# Fitting an antibody Fv to a DksA C4-type domain

The surface this antibody covers consists of cysteine-bearing loops, with both acidic and basic side chains, and a neighboring helix. It belongs to a DksA C4-type domain-containing protein from Bacteroidales.

Target: MRTERYNEDDFNGFVEELINSSRLEGKESGIAKQMLDKGYDSLSEKQRYIFDKAIENNTVAECQRCGVDIPWCEMLEALDNGGYCGYCQHMMEKINEE

Starting Fv: VH: EVQLVQSGAEVKKPGASVKVSCKASGYTFTIFWMYWVRQAPGQGLEWIGEIDFTNGEANFNEKFKSRATLTVDTSTSTAYLELSSLRSEDTAVYYCARVSPTSYWGQGTLVTVSS VL: DIQMTQSPSSLSASVGDRVTITCKASQNIYSYFAWFQQKPGKAPKGLIYSASSLYSGVPSRFSGSGSGTDFTLTISSLQPEDFATYYCQQRFGLPWTFGQGTKVEIK

This is the structural model for those sequences.
């Protein structure tokens, strides 16, 4: 996951959802809470490595059908639906209603 | 390390059908959708359709929907485009492509339709 | 069908020049948008997806910007290997559609 995406409006909401859904363990959760409180720049180099890996391991970078960057507000659903953005998930659901 | 290798060039008469294959190697074939594009000589790119390998569903450009079939054989990691009722305007190079995260395209298959 | 219109249709530039190609969609396509490069006799190669994200292995001199209806591909310093035709593509509506292409020639 490209770290410039951390500046997008919904990123902190996604990190909160990872914590609240117990997808982050131990050090990852503590570092994520620090990032939310004090910002990414407050993290040490070692903490950034752990944080960046935690994000990478808990994301789908691009939609498997259309290839767009999946918005952070759709990311948790994309992890659960097989790797699709909300638009493609909706289109696939409409097709299956036949 | 990922390759999409297409079948060889075809020469067909009007009214015939053609089936182009696209064999994938070096990755899990069923994770990402594939799509098909054609390019007539000296022309731009035209999207034909796409296929979901998890359930075999395909979507088509309406222009081709009555004549095009997309299929997959997961045991051979091969996708197929079949186009029926060929016309001279179907003469083109046909490409298969994989959707992200890396841009992979087959080498193209020239289909020539002539009397 | 969603129409994609590129400008210019062709251009000539020198090695080292900054090159800008634009693409306009006939309706809002958000960021469901990609740029491709094609050399004669070769398959297209993806450069940019999601309007501004580089495909793996694409040199950083390529960049994409825009959303909605207006999109731009920029080559910050043109290289000899960048002599090609460039296509934009929308991935929002069916059918997916391409622009007519922009041929970049090196002086």
């Amino acid at each position: 996951m490209r770290t410039e995406r951390y500046n997008e409006d919904d990123f902190n909401g996604f990190v909160e959802e990872l914590i609240n859904s117990s997808r982050l363990e131990g050090k990852e959760s503590g570092i994520a809470k620090q990032m939310l409180d004090k910002g990414y720049d407050s993290l040490s180099e070692k903490q950034r490595y752990i944080f960046d890996k935690a994000i990478e391991n808990n994301t789908v970078a691009e939609c498997q059908r259309c290839g767009v960057d999946i918005p952070w507000c759709e990311m948790l659903e994309a992890l659960d639906n097989g790797g699709y953005c909300g638009y493609c998930q909706h289109m696939m659901e409409k097709i299956n209603e036949e | 390390e990922v390759q999409l290798v297409q079948s060889g060039a075809e020469v067909k008469k009007p009214g015939a059908s053609v089936k182009v294959s696209c064999k994938a190697s070096g990755y899990t074939f069923t994770i990402f959708w594939m799509y098909w594009v054609r390019q007539a000589p000296g022309q731009g790119l035209e999207w034909i359709g796409e296929i979901d390998f998890t359930n075999g569903e395909a979507n088509f450009n309406e222009k081709f929907k009555s004549r095009a079939t997309l299929t997959v054989d997961t045991s051979t990691s091969t996708a197929y485009l079949e186009l029926s009722s060929l016309r001279s305007e179907d003469t083109a190079v046909y490409y298969c492509a994989r959707v992200s995260p890396t841009s992979y395209w087959g080498q193209g298959t020239l289909v020539t339709v002539s009397s | 069908d969603i129409q994609m219109t590129q400008s210019p249709s062709s251009l000539s530039a020198s090695v080292g020049d900054r090159v800008t190609i634009t693409c306009k969609a006939s309706q809002n396509i958000y960021s469901y948008f990609a740029w491709f490069q094609q050399k004669p006799g070769k398959a297209p190669k993806g450069l940019i997806y999601s309007a501004s994200s580089l495909y793996s292995g694409v040199p950083s001199r390529f960049s994409g910007s825009g959303s909605g209806t207006d999109f731009t591909l920029t080559i910050s310093s043109l290289q000899p290997e960048d002599f090609a035709t460039y296509y934009c593509q929308q991935r929002f509506g069916l059918p997916w559609t391409f622009g007519q292409g922009t041929k970049v020639e090196i002086k």

All structures and changes in binding here are computed, not measured. Numbering runs sequentially along each chain. Antibody residues are labeled heavy or light, and all others are the target's. Each variant is made from the best design so far, the parent, and compared with it.

## Around the Glu62–Asp69 loop

The first variant models heavy p.Asn59Tyr with light p.Tyr49Trp, and it appears to impair binding severely. In the parent, heavy Asn59 (CDR-H2) grazes Arg65 and Ile95, while light Tyr49, a framework residue, hydrogen-bonds to Glu62. The variant cannot be placed reliably, and either the added bulk or the lost hydroxyl could be responsible.

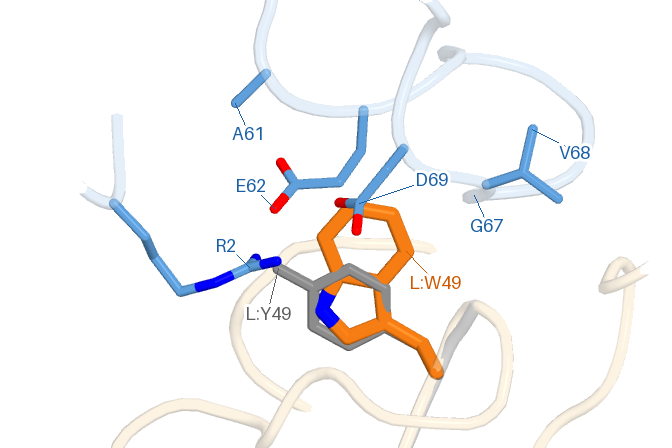
Light p.Tyr49Trp laid onto the parent's pose near Glu62 and Asp69, with the old side chain gray, the new one orange and target residues blue. Dashes in these pictures mark polar contacts in a single prediction; the text goes by what most predictions agree on, which may be fewer bonds.

Should light p.Ser50Val be made, predicted recognition of the target will deteriorate sharply. Light Ser50 (CDR-L2) rests against Val68 and Asp69 and hydrogen-bonds to the Asp69 backbone. Valine yields no dependable pose, perhaps because it has no hydroxyl to offer.

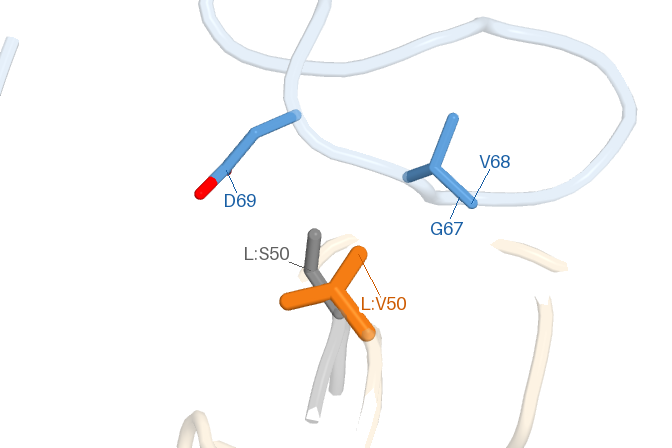
Light p.Ser50Val beside Gly67, Val68 and Asp69.

Carrying heavy p.Glu50Lys and p.Asp52Pro, the binder is expected to bind far worse than the parent. In CDR-H2, heavy Glu50 forms a salt bridge with Arg65, and heavy Asp52 skims Tyr84. No convincing complex emerges. Lysine would face a like charge, and proline could distort the loop.

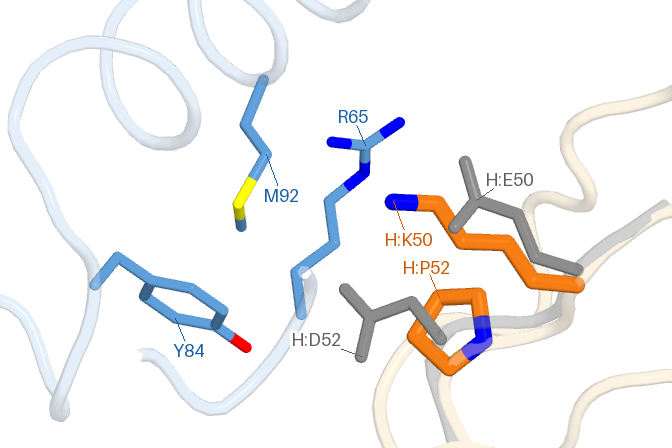
Heavy p.Glu50Lys and p.Asp52Pro laid onto the parent's pose near Arg65, Tyr84 and Met92.

According to the structural model, heavy p.Trp33Gln with light p.Ser50Leu greatly decreases binding. Heavy Trp33 (CDR-H1) lies against Arg65, Tyr84 and Met92, with hydrogen bonds to Tyr84 and, backbone to backbone, Gln64. The new pose is uncertain. Glutamine gives up the broad ring, while leucine removes the hydroxyl facing Asp69.

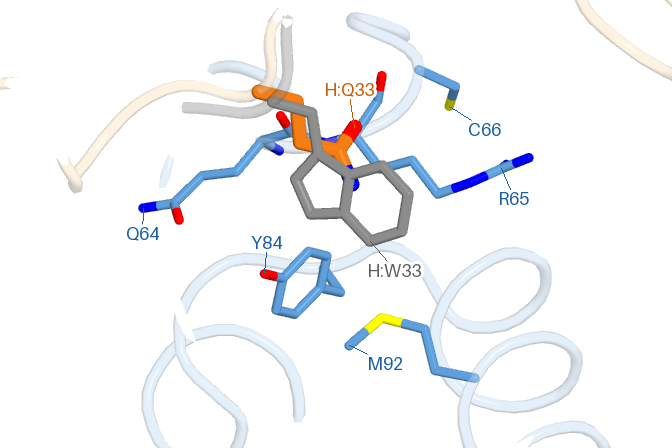
Heavy p.Trp33Gln laid onto the parent's pose near Arg65, Tyr84 and Met92.

Next modeled is heavy p.Asn59Phe with light p.Ser50Ala, which appears to weaken binding drastically, leaving no trustworthy pose. Alanine is too small to crowd Asp69, which again points to the missing hydroxyl, although phenylalanine near Arg65 and Ile95 could equally be the cause.

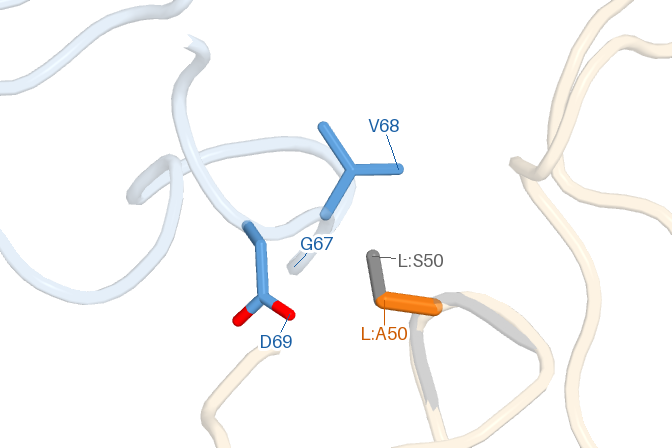
Light p.Ser50Ala laid onto the parent's pose beside Val68 and Asp69.

If heavy p.Trp33His and light p.Tyr32Phe are made, modeled recognition falls steeply. Light Tyr32 (CDR-L1) normally covers Cys66, Val68, Cys85 and Tyr87. Both replacements are aromatic, yet the docking becomes unreliable. Histidine may be too small to span Arg65, Tyr84 and Met92, though the light-chain edit cannot be excluded.

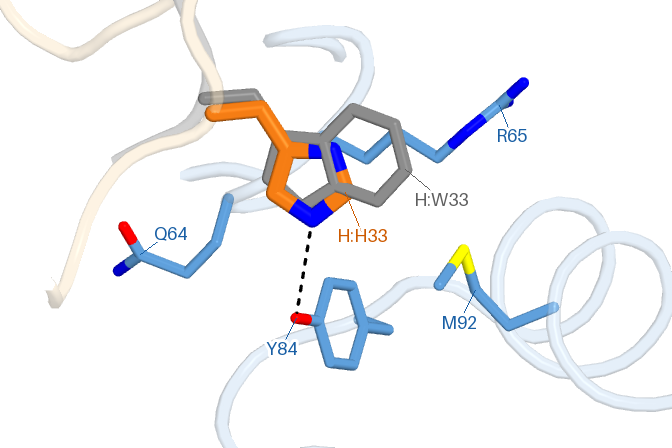
Heavy p.Trp33His beside Gln64, Arg65, Tyr84 and Met92.

With light p.Ser50Arg, the binder is predicted to be much poorer than the parent. Arginine might seem a natural partner for Asp69, but no settled pose results. A long side chain probably cannot reproduce serine's short-range bond to the backbone.

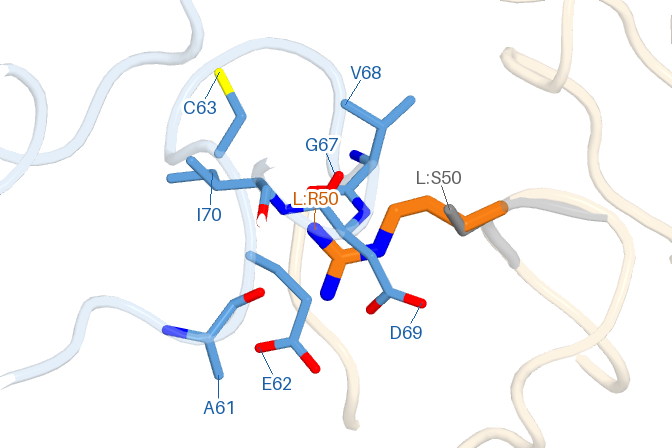
Light p.Ser50Arg laid onto the parent's pose near Glu62, Val68 and Asp69.

In the model, heavy p.Ile31Ser with light p.Arg91Gly strongly decreases binding. Heavy Ile31 (CDR-H1) only brushes Gln64, whereas light Arg91 (CDR-L3) leans on Cys66 and hydrogen-bonds to its backbone. The variant's placement is unresolved. Losing arginine is the likelier cause, but the pair does not prove it.

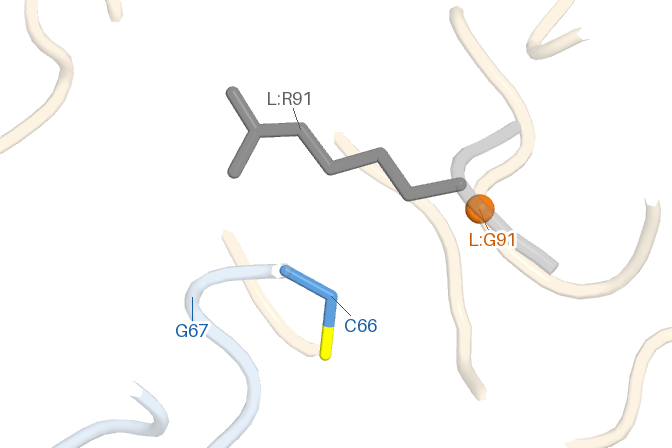
Light p.Arg91Gly laid onto the parent's pose beside Cys66 and Gly67.

## The helix and the adjoining loops

Modeling heavy p.Asn55Glu with p.Asn59Thr suggests a major loss of binding, again without a credible pose. Heavy Asn55 (CDR-H2) has no steady contact and heavy Asn59 only marginal ones, so the contacts do not explain this result.

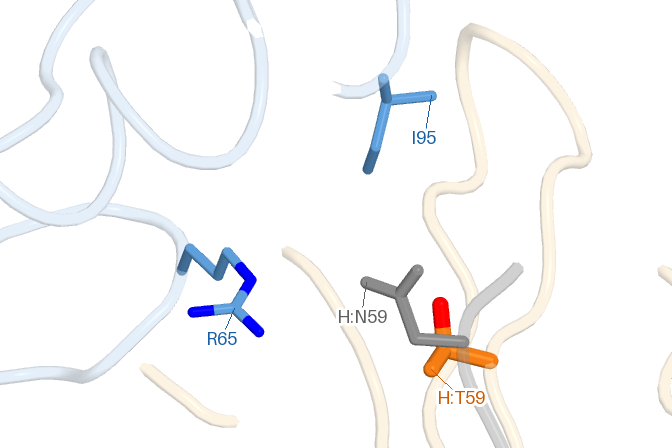
Heavy p.Asn59Thr near Arg65 and Ile95.

Should heavy p.Phe32Gln and p.Glu57Gln be made, recognition is expected to improve. Heavy Gln32 (CDR-H1) keeps phenylalanine's contact with Gln64 and adds hydrogen bonds to Tyr84 and the Gly82 backbone. Heavy Gln57 (CDR-H2) settles against Ile95, which glutamate only grazed along with Asn96. A neutral amide may suit that hydrophobic neighbor better.

Elsewhere, light Trp96 gains contact with Arg65, and heavy Trp33 loses its backbone bond to Gln64. Neither edit can be credited alone, and both pass into the new parent.

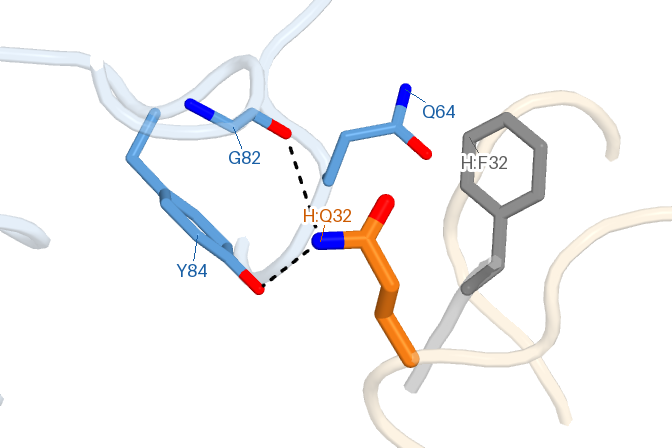
Heavy p.Phe32Gln with Gln64, Gly82 and Tyr84.

Carrying heavy p.Ser100Lys and light p.Ser50Thr, the binder is essentially unchanged in predicted binding. Heavy Ser100 (CDR-H3) touches Gln64 and bonds to the Cys63 backbone, while lysine bonds to the Glu62 backbone instead. Light Thr50 keeps serine's contacts, including the Asp69 bond, which supports the hydroxyl explanation. Light Arg91 loosens against Cys66, and light Trp96 against Arg65. The parent stays.

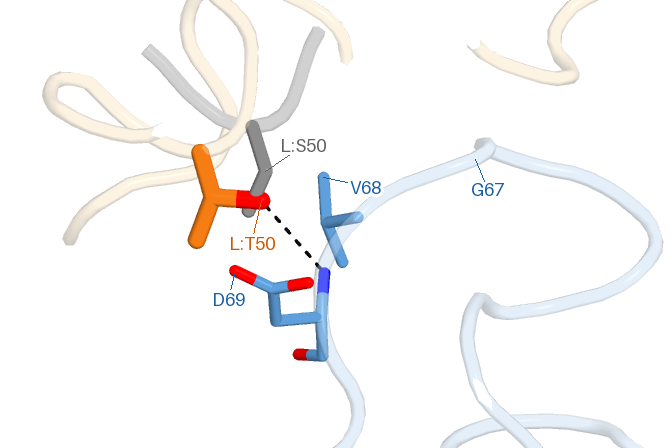
Light p.Ser50Thr beside Gly67, Val68 and Asp69.

The structural model has heavy p.Gln57Thr with light p.Arg91Lys decreasing binding. The shorter heavy Thr57 hardly reaches Ile95 and Asn96. Light Lys91 preserves arginine's contacts with Cys66, and light Tyr32 gains contact with Cys85. That makes reduced packing against the helix a plausible but unproven cause.

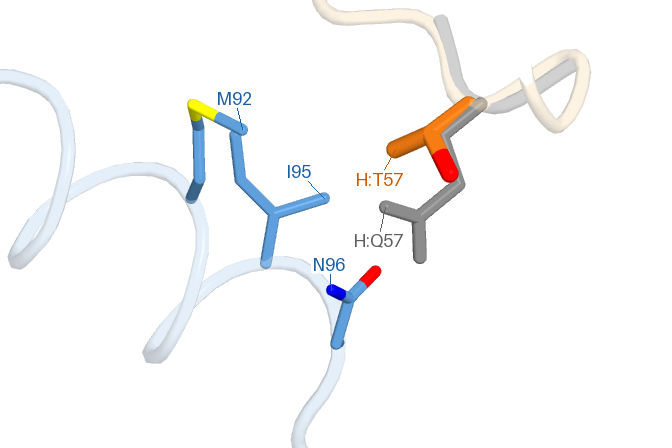
Heavy p.Gln57Thr near Met92, Ile95 and Asn96.

## Arg65, Cys66 and the acidic side of the loop

Here the model takes heavy p.Val99Ala with light p.Leu94Glu, and the pair appears to enhance binding. Heavy Ala99 (CDR-H3) keeps valine's contact with Cys66 but drops the one with Arg65. Light Glu94 (CDR-L3) trades leucine's packing against Met91 for a salt bridge with Arg65, and light Tyr49 picks up a hydrogen bond to Arg2. The added acid beside Arg65 is an appealing explanation, though alanine may also make room. Both edits carry forward.

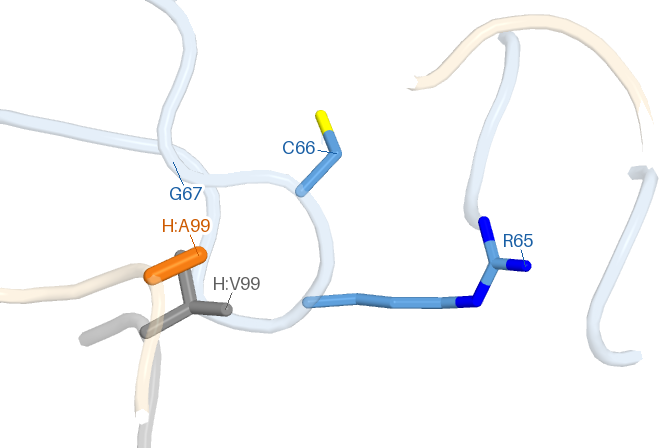
Heavy p.Val99Ala with Arg65, Cys66 and Gly67.

Once light p.Tyr49Arg is made, computed recognition improves. Tyrosine lay against Glu62 and hydrogen-bonded to it and to Arg2. Arginine forms salt bridges with Glu62 and Asp69, lies along Glu62 and Gly67, and bonds to the Gly67 backbone. This edit stands alone, so the gain is its own, probably because a long cation can reach both acids. It joins the parent.

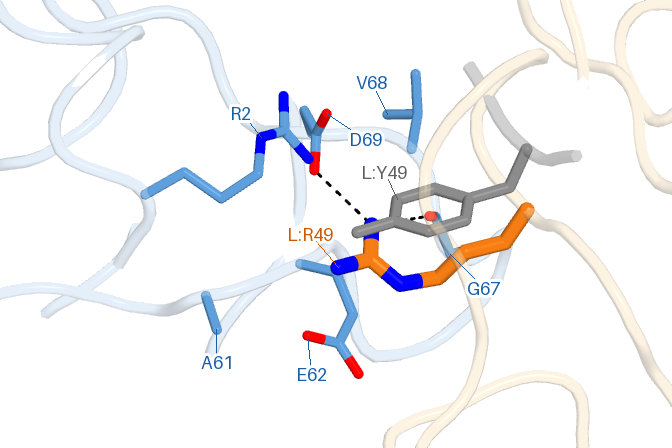
Light p.Tyr49Arg among Arg2, Glu62, Gly67 and Asp69.

With heavy p.Ala99Lys and light p.Phe92Ser, the binder is heavily impaired in modeled binding. Heavy Lys99 contacts Arg65 instead of Cys66, bringing like charges together. Light Ser92 (CDR-L3) keeps the backbone hydrogen bond to Tyr87 but loses phenylalanine's packing against that ring. Heavy Gln57 also slips off Asn96. Either edit could account for the drop.

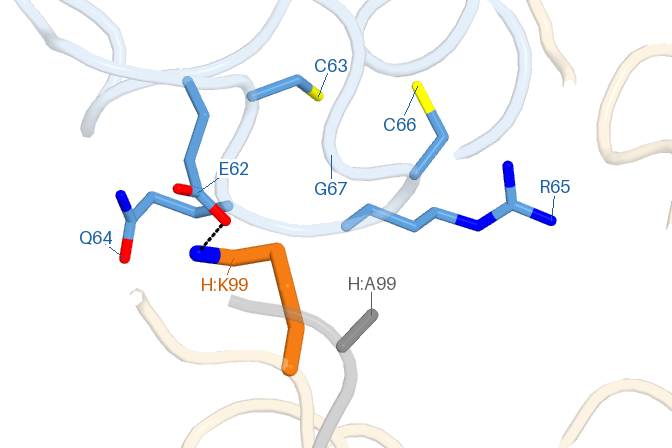
Heavy p.Ala99Lys beside Arg65 and Cys66.

According to the model, heavy p.Asn55Ile with light p.Ser50Thr decreases binding. Heavy Ile55 just brushes Asn96, as asparagine does in this parent, and light Thr50 again holds Val68 and Asp69. The differences lie nearby: light Arg49 loses its hold on Gly67 and approaches the like-charged Arg2, while heavy Ser100 loses a hydrogen bond to Glu62. Threonine's extra methyl may disturb the neighboring arginine, but isoleucine cannot be ruled out.

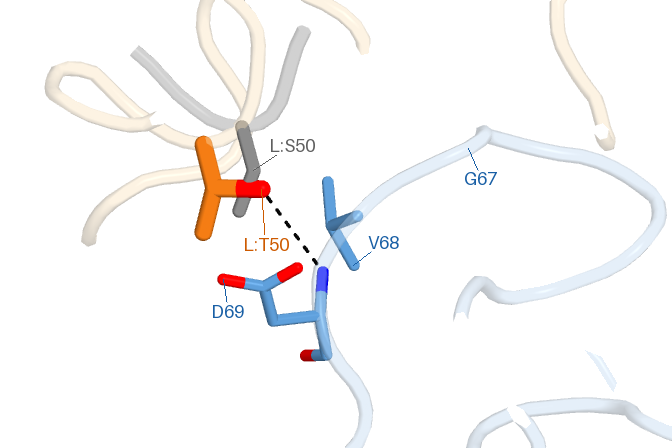
Light p.Ser50Thr with Gly67, Val68 and Asp69.

Modeled together, heavy p.Asn59Asp and light p.Ser31Asn appear to leave binding about the same. Heavy Asp59 sits against Ile95 just as the similarly shaped asparagine does. Light Asn31 (CDR-L1), like serine, scarcely meets Val68. Neither edit is kept.

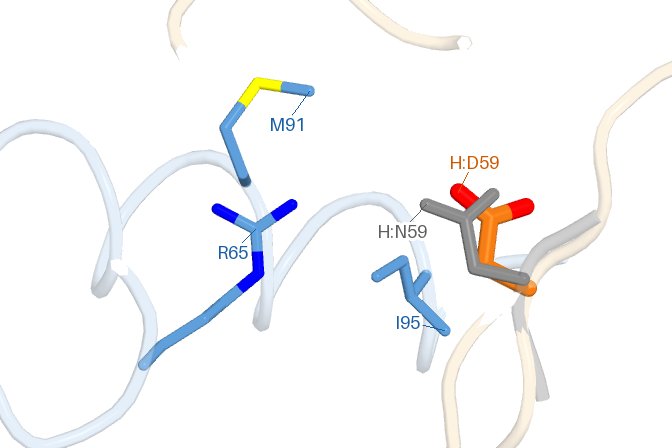
Heavy p.Asn59Asp near Arg65, Met91 and Ile95.

## The whole interface

The best design carries heavy p.Phe32Gln, p.Glu57Gln and p.Val99Ala with light p.Tyr49Arg and p.Leu94Glu. It is predicted to bind far better than the starting Fv, and its interface is modeled with confidence.

Best Fv: VH: EVQLVQSGAEVKKPGASVKVSCKASGYTFTIQWMYWVRQAPGQGLEWIGEIDFTNGQANFNEKFKSRATLTVDTSTSTAYLELSSLRSEDTAVYYCARASPTSYWGQGTLVTVSS VL: DIQMTQSPSSLSASVGDRVTITCKASQNIYSYFAWFQQKPGKAPKGLIRSASSLYSGVPSRFSGSGSGTDFTLTISSLQPEDFATYYCQQRFGEPWTFGQGTKVEIK

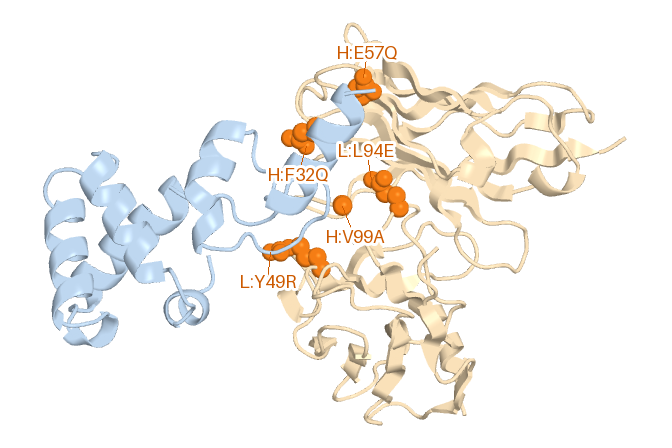
The final complex, with the target pale blue, the binder pale orange and the side chains that differ from the start as orange spheres.

The predictions favor matching the charges along the Glu62–Asp69 loop: acids at heavy 50 and light 94 for Arg65, and arginine at light 49 for Glu62 and Asp69. Light 50 appears to need a small hydroxyl side chain for the Asp69 backbone, with serine the safest.

Around these, the models favor keeping the aromatics: heavy Trp33 against Arg65, Tyr84 and Met92, light Tyr32 and Phe92 against Tyr87, and light Trp96 against Arg65 and Cys66. They also favor a small residue at heavy 99, light Arg91 for the Cys66 backbone, and heavy Gln57 and Asn59 against Ile95. Heavy Gln32 is less certain, since it is not among the final model's main contacts.

The clearest things to avoid, from single edits, are valine and arginine at light 50. On the weaker evidence of paired edits, the predictions also disfavor lysine facing Arg65, smaller replacements for heavy Trp33 or light Phe92, glycine at light 91, and aromatics or threonine at heavy 59.